# Nanobody edits at the surface of an FLZ-type domain-containing protein

## The starting interface

The starting design was a nanobody (VHH) modelled against an FLZ-type domain-containing protein from Bacillaceae. All structures and binding changes described here were computed, and none was measured. Numbering runs sequentially along each chain, without an antibody scheme.

Target: MFVNQKIQKTPIYLVDKEKKESNGHFVQPLLLIEMSGIAGLYNPVSKYIGVVCTTRKELEQRLLSKNLHIKAIPEEQYRFCNSCSEFMQEGYYFETDDSTYCSRDCVDKKVGWKKYLHLYNSGLAFWTTWYNA

Starting binder: QVQLVESGGGLVQAGGSLRLSCAASGRTSSIDPYGWFRQAPGKEREFVAVVANKPGDTDYAHSVKGRFTISRDNAKNTVYLQMNSLKPEDTAVYYCAVLVLVRGSNFEMYWGQGTQVTVSS

Predicted complex (target, then binder):
Amino acid sequence: MFVNQKIQKTPIYLVDKEKKESNGHFVQPLLLIEMSGIAGLYNPVSKYIGVVCTTRKELEQRLLSKNLHIKAIPEEQYRFCNSCSEFMQEGYYFETDDSTYCSRDCVDKKVGWKKYLHLYNSGLAFWTTWYNA
Amino acid sequence: QVQLVESGGGLVQAGGSLRLSCAASGRTSSIDPYGWFRQAPGKEREFVAVVANKPGDTDYAHSVKGRFTISRDNAKNTVYLQMNSLKPEDTAVYYCAVLVLVRGSNFEMYWGQGTQVTVSS
Repeated sequence: MFVNQKIQKTPIYLVDKEKKESNGHFVQPLLLIEMSGIAGLYNPVSKYIGVVCTTRKELEQRLLSKNLHIKAIPEEQYRFCNSCSEFMQEGYYFETDDSTYCSRDCVDKKVGWKKYLHLYNSGLAFWTTWYNA
Repeated sequence: QVQLVESGGGLVQAGGSLRLSCAASGRTSSIDPYGWFRQAPGKEREFVAVVANKPGDTDYAHSVKGRFTISRDNAKNTVYLQMNSLKPEDTAVYYCAVLVLVRGSNFEMYWGQGTQVTVSS
């Protein structure tokens, strides 16, 4: 049976409150995936979904049993690629329209690489990071 | 574009066993995680088990850990739930689901129609 459900995605870090050593960058950013009756953690690098539960509360309880809790990533510290929707904390930024892209391929598909180079030489597009914003 | 068909449900006595099957067709891949969920009358649907892209990459609800085993056969595009030591509390409609990564970090979730499992005391 096909069911088209809205899926909420929240970028988060998992924080281990017993570990004193945090390098200022926590463990791999994850996406908290939520939909009606389901919550899970997706790793956008490995493409794996780890914990799946019926509610966010139950998921948080399972994480707490492992001494982990969720810390939301501030919205200014990430983007979703305007071409492929990939989560990113660094990438190509275009001052002309505030668009962002995760790779040269995505820039080429939506803008064109020659146009990017022209804008880059004019200071209007460049690779940048958001994770310290 | 994905269809899931569950089978193997039925009536069984407490302490017995059942094996549920979920046959998938359409646009799935071996890396898409599959899960089993269940819903008893008047209760919310609850998570039972999940298997990710590796055979040993599984997780279970606390209430079924040690009694239920999820597995997948990628050659047959089929996921199984082996249910042992069944209790009346396991009575529910069991649903198979798959979470399909479609593009970037976007997902679509597909559900089967459900199969009834009834455990008598």

The binder's CDR3 made both polar and nonpolar contacts. G104 paired backbones with target C84, S105 hydrogen-bonded to target K9, E86 and F87, and F107 lay against target I33, Y42 and I49. CDR1 and CDR2 met the target strand around Y48 and I49, and binder D59 formed a salt bridge with target R62. The framework also contributed, with F37 and W111 against target I38. This design was the first baseline, meaning the best design so far, on which each new one was built and against which it was judged.

## The CDR3 loop

R103N+F107Y lowered predicted affinity. R103 had only grazed target S83 and C84, whereas F107 had sat against target I33, Y42 and I49. Tyrosine's hydroxyl may be poorly suited to that largely nonpolar patch, but the design had no reliable pose to confirm this, and the baseline stayed.

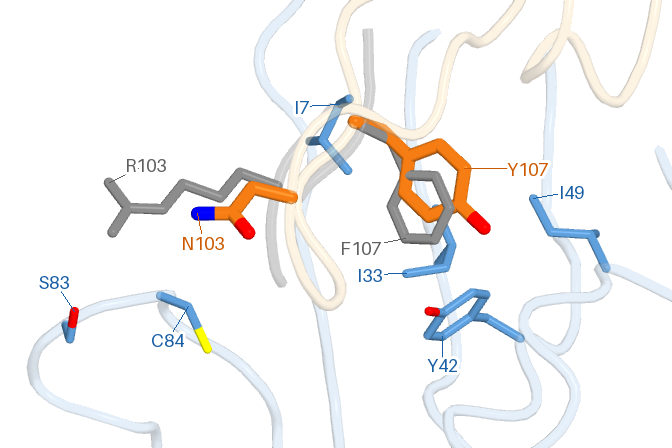
F107Y and R103N near target I33, Y42, I49, S83 and C84, with old side chains in gray, new ones in orange and target residues in blue. These views use one predicted model apiece and draw its polar contacts as dashes; a bond that most other predictions lack is treated as absent in the text.

With D57N+S105N+Y110H, predicted binding was weaker. In the baseline, D57 brushed target Y48, Y110 rested on target F2, and S105 hydrogen-bonded to target K9, E86 and F87. Asparagine holds its polar groups differently from serine and may not have fitted that network. The binder's placement was uncertain, however, and any of the three edits could have contributed.

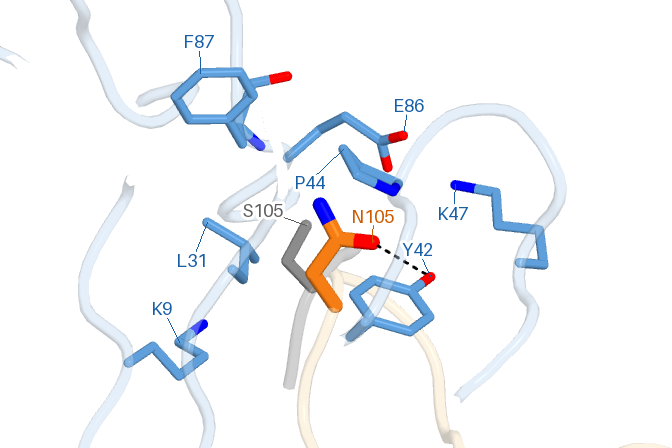
S105N beside target K9, L31, E86 and F87.

N53E+G104L caused a large fall in predicted affinity. N53 had leaned on target Y48, and G104 had made a main-chain hydrogen bond with target C84. No dependable complex emerged after the edits. Glycine permits backbone angles that are costly for other residues, so leucine may have distorted or crowded the loop, although the new charge at 53 could also have mattered.

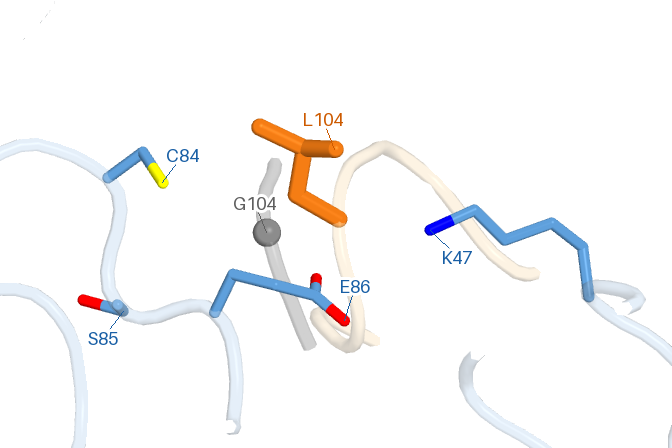
G104L near target K47, C84, S85 and E86.

For D59R+R103N+G104K, predicted affinity fell. The first edit put a positive charge where D59 had paired with target R62, and the others altered the stretch beside target S83 and C84. Charge repulsion and loss of the glycine were both plausible causes, but the new contacts could not be established. The starting design remained the baseline.

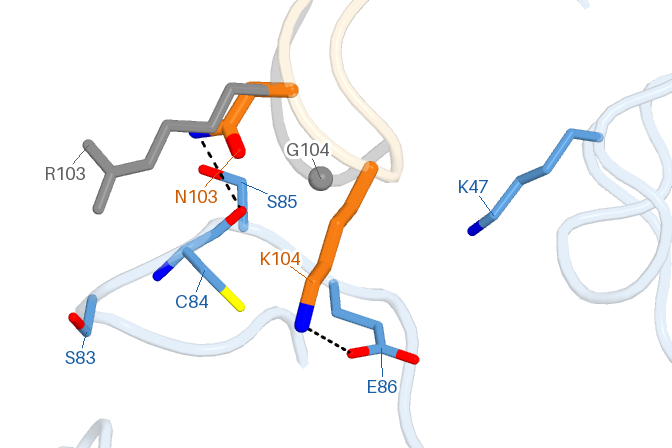
G104K and R103N alongside target K47, S83, C84, S85 and E86.

## CDR2 and the flanks of CDR3

K54R+D59A raised predicted affinity and became the baseline. A59 lay against target C53 in place of the salt bridge to target R62. R54 touched target Y48 more lightly than lysine had, and binder L99 lost its contact with target I49. These changes did not readily explain the gain, but they suggested that the salt bridge at 59 was dispensable.

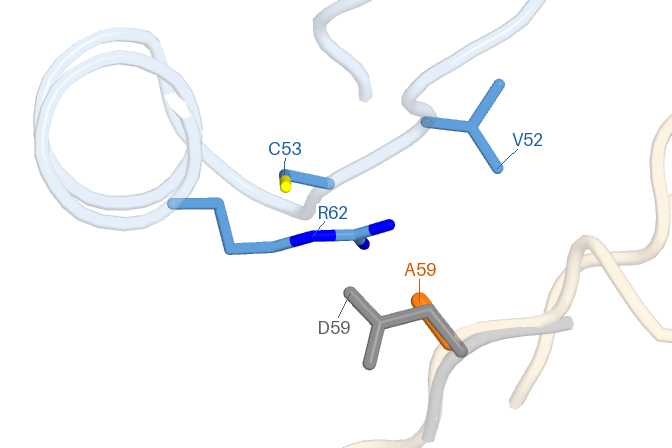
D59A near target V52, C53 and R62, with the old binder superimposed on the new pose.

A52L+N106D+M109Q left predicted binding essentially unchanged. L52 settled against target I49, V51 and V52, a surface that alanine had hardly reached. D106 turned a hydrogen bond with target K9 into a salt bridge, and Q109 exchanged target M35 for N4 and Q5, bonding to the Q5 backbone. Meanwhile, binder I31, P33 and N53 lost contact with target K47, I49 and Y48, respectively. Gains and losses may have cancelled, and the design was not adopted.

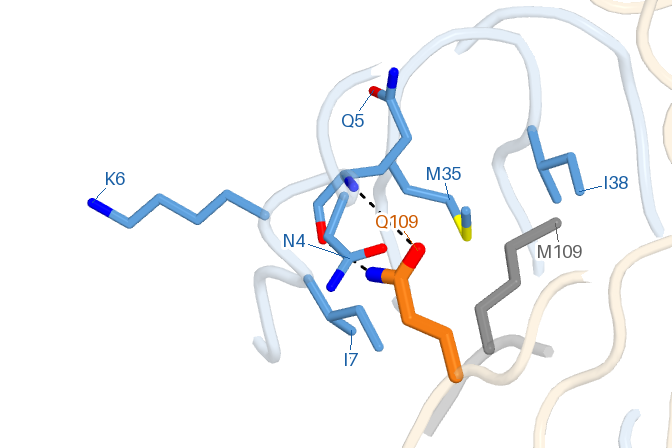
M109Q among target N4, Q5, I7 and M35.

Predicted binding was much weaker with V50A+S105G. V50 had covered target V52, and S105 had hydrogen-bonded to target K9, S85, E86 and F87. Both edits removed side-chain atoms, probably sacrificing nonpolar contact at 50 and the hydroxyl's bonds at 105. A second consecutive glycine may also have loosened the loop, though the design could not be placed with confidence.

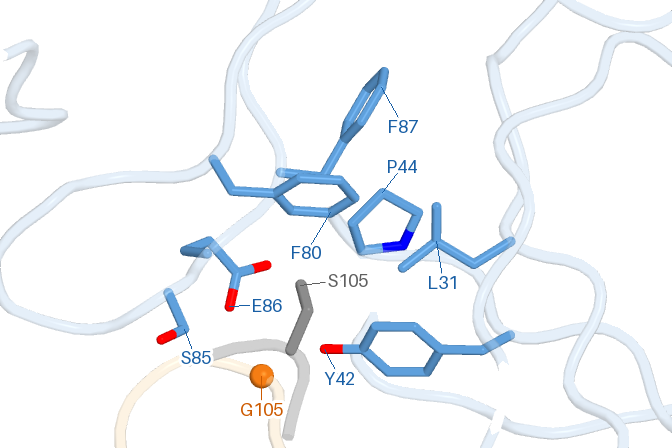
S105G near target L31, F80, S85, E86 and F87.

## The target patch around I33, Y42 and I49

I31V+F107R+M109R sharply reduced predicted affinity. I31 had contacted target K47, F107 had covered target I33, Y42 and I49, and M109 had rested on target M35. The new pose was unreliable, but the likeliest problem was bringing two charged arginines to nonpolar surfaces, where shedding water would earn little in return.

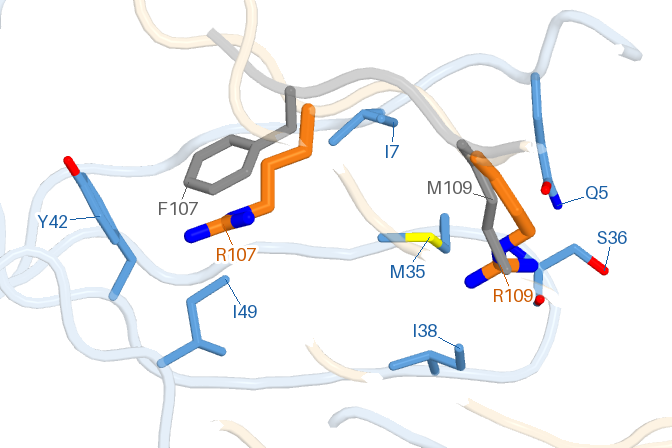
F107R and M109R near target M35, I38, Y42 and I49, with the variant superimposed on the earlier pose.

L99M+F107W+E108W gave weaker predicted binding. L99 had touched target M35, while E108 had no consistent partner. Tryptophan kept position 107 aromatic but may have been too bulky for the space beside target I33, Y42 and I49. With three edits and no trustworthy pose, the cause stayed unresolved.

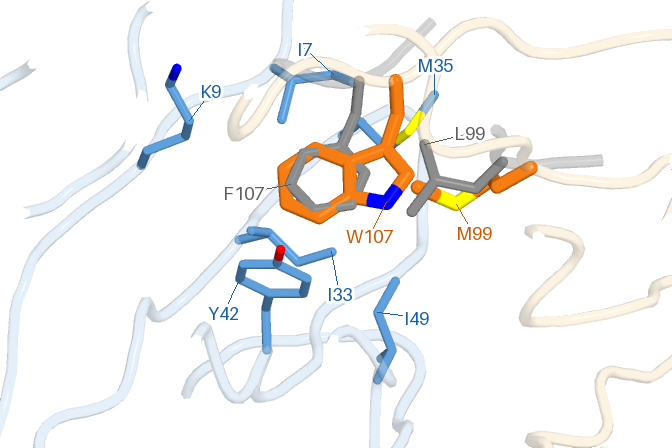
F107W and L99M beside target I33, M35, Y42 and I49.

Predicted affinity fell steeply with I31E+F107N+E108D. Although glutamate at 31 could in principle pair with target K47, no well-defined complex supported this. Replacing the ring at 107 with a small amide probably removed much of the nonpolar contact with target I33, Y42 and I49.

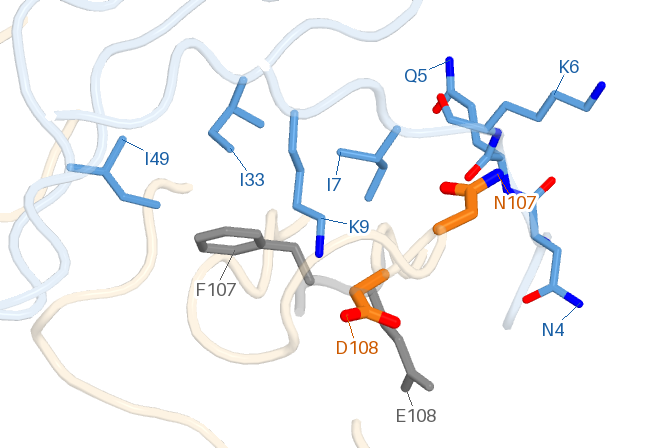
F107N and E108D near target I7, K9, I33 and I49, with the variant overlaid on the earlier pose.

R54K+F107L made predicted binding far weaker. R54 had only skimmed target Y48, and lysine had been accommodated there in the starting design, so F107L was the likelier cause. The new contacts were uncertain, but the result suggested that the target patch favored phenylalanine's flat ring over hydrophobicity alone. The baseline still carried only K54R+D59A.

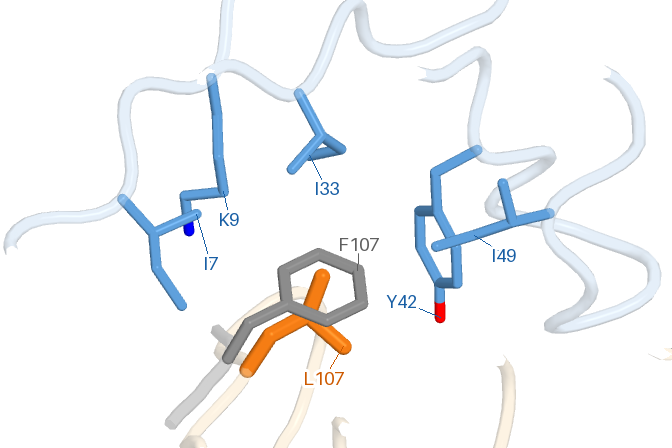
F107L beside target I7, I33, Y42 and I49.

## The CDR3 tip at target K9 and S85

With S105T+N106D, predicted affinity rose, and both edits entered the baseline. T105 kept the backbone bonds to target K9 and S85. It lost serine's hydrogen bonds to target E86 and F87, but added bonds to target K9 and S85 and nestled against target L31, F80, E86 and F87. D106 formed a salt bridge with target K9 while retaining the bond to target S85. Threonine's extra methyl group and the complementary charge could each have helped.

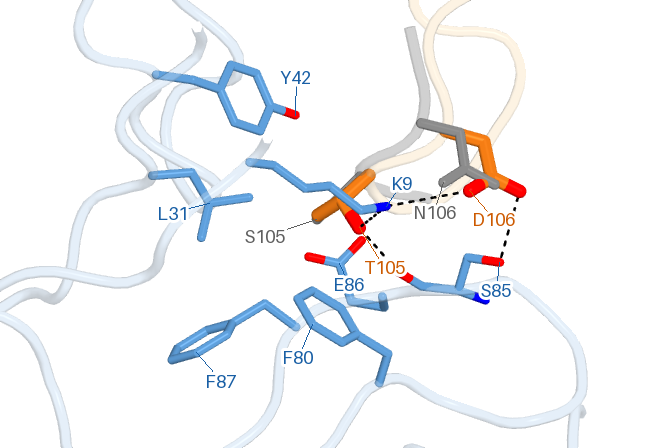
S105T and N106D among target K9, L31, F80, S85 and F87.

V50R+G104K+D106W produced a large drop in predicted affinity. The edits placed a charge where V50 had met target I38 and V52, replaced the glycine beside target C84, and removed the acidic partner of target K9. Any of these could have been costly, and the binder found no convincing pose.

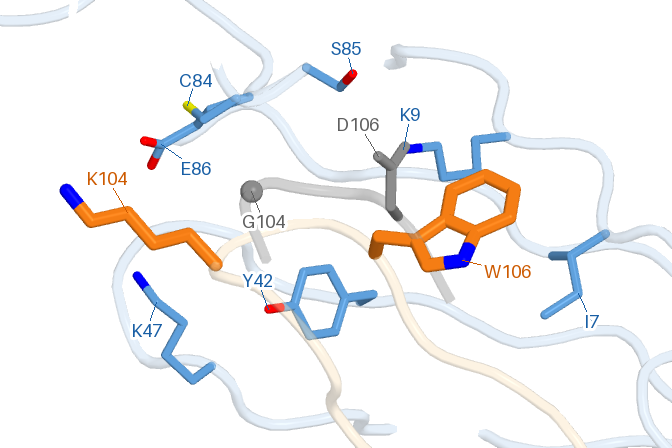
G104K and D106W near target K9, K47, C84 and S85.

## CDR1 and the target's N-terminal segment

D32N+P33V+M109Q strengthened predicted binding and was carried forward. D32 had lacked a steady partner, whereas N32 lay against target I49 and hydrogen-bonded to its backbone, perhaps because an amide can donate a bond that a carboxylate cannot. V33 preserved proline's contact with target I49. Q109 left target M35 to engage N4 and the Q5 backbone, and binder G104 gained a bond to target Y42. M109Q had earlier appeared in a design with no net gain, which hinted at a role for the CDR1 edits without isolating it.

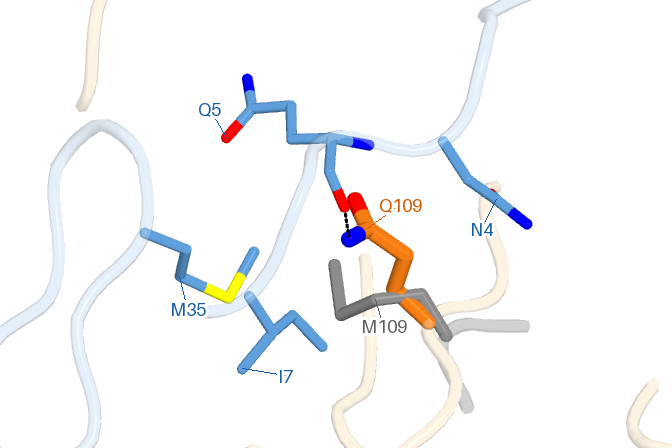
M109Q beside target N4, Q5, I7 and M35.

## The target surface around L31 and F87

Predicted binding was stronger with P55G+R103K+T105W, which became the baseline. W105 kept backbone bonds to target K9 and S85 and contact with target L31, F80 and F87. It also reached target P11, P29, L30, Y42 and P44 and hydrogen-bonded to target E86, suggesting that the indole filled a largely nonpolar pocket that threonine had only entered. K103 bonded to the backbone of target S83, while position 55 still had no steady contact. Elsewhere, binder F37 and D57 engaged target I38 and V52, respectively, as binder A52, N53 and G104 lost their interactions with target V52, Y48 and Y42. Tryptophan was a plausible contributor, but it was not tested alone.

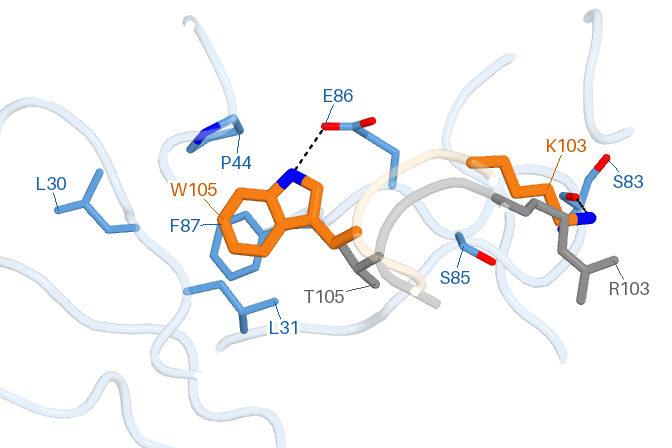
T105W and R103K among target L30, L31, P44, S83, E86 and F87.

A52N+K103R+W105S lowered predicted affinity and was not kept. N52 gained hydrogen bonds to the backbone of target I49 and G50. R103 lost the bond to target S83 and came near the like charge of target K109. S105 bonded to target K9, S85, E86 and F87 but gave up tryptophan's broad packing. The emptier pocket and possible repulsion apparently outweighed the new bonds.

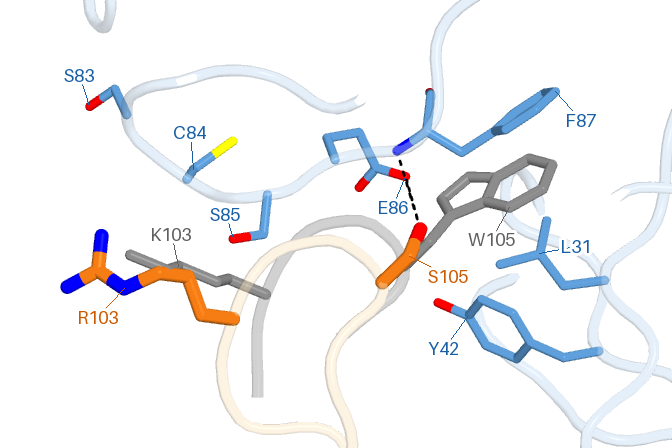
W105S and K103R near target L31, Y42, S83, C84, E86 and F87.

## The interface as a whole

The best design carried D32N+P33V+K54R+P55G+D59A+R103K+S105W+N106D+M109Q relative to the start. Its predicted binding was far stronger, and its interface was modelled with confidence.

Final binder: QVQLVESGGGLVQAGGSLRLSCAASGRTSSINVYGWFRQAPGKEREFVAVVANRGGDTAYAHSVKGRFTISRDNAKNTVYLQMNSLKPEDTAVYYCAVLVLVKGWDFEQYWGQGTQVTVSS

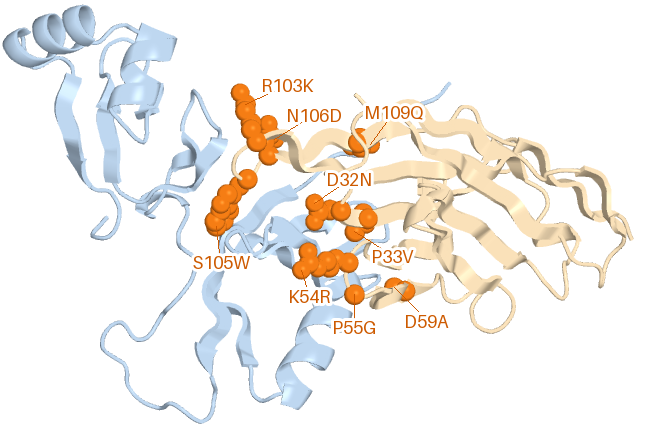
The whole final complex, with the target in pale blue, the binder in pale orange and side chains that differ from the start as orange spheres.

Because edits always came in groups, the preferences at single positions remained inferences. The predictions favored a CDR3 with glycine at 104 beside target C84, a large aromatic at 105 in the pocket around target L31 and F87, an acid at 106 facing target K9, and phenylalanine at 107 on target I33, Y42 and I49. Around this core, they favored side chains that bond to the target backbone, as binder N32, K103 and Q109 did, and nonpolar ones at 50 and 59 against target V52 and C53. Target R62 needed no partner at 59 and was paired with binder D57 in the final complex.

The predictions disfavored every design that replaced G104 or F107, even when 107 stayed aromatic or hydrophobic. They also argued against shrinking W105, placing arginine on the target's nonpolar patches, and bringing positive charge close to target R62 or K109.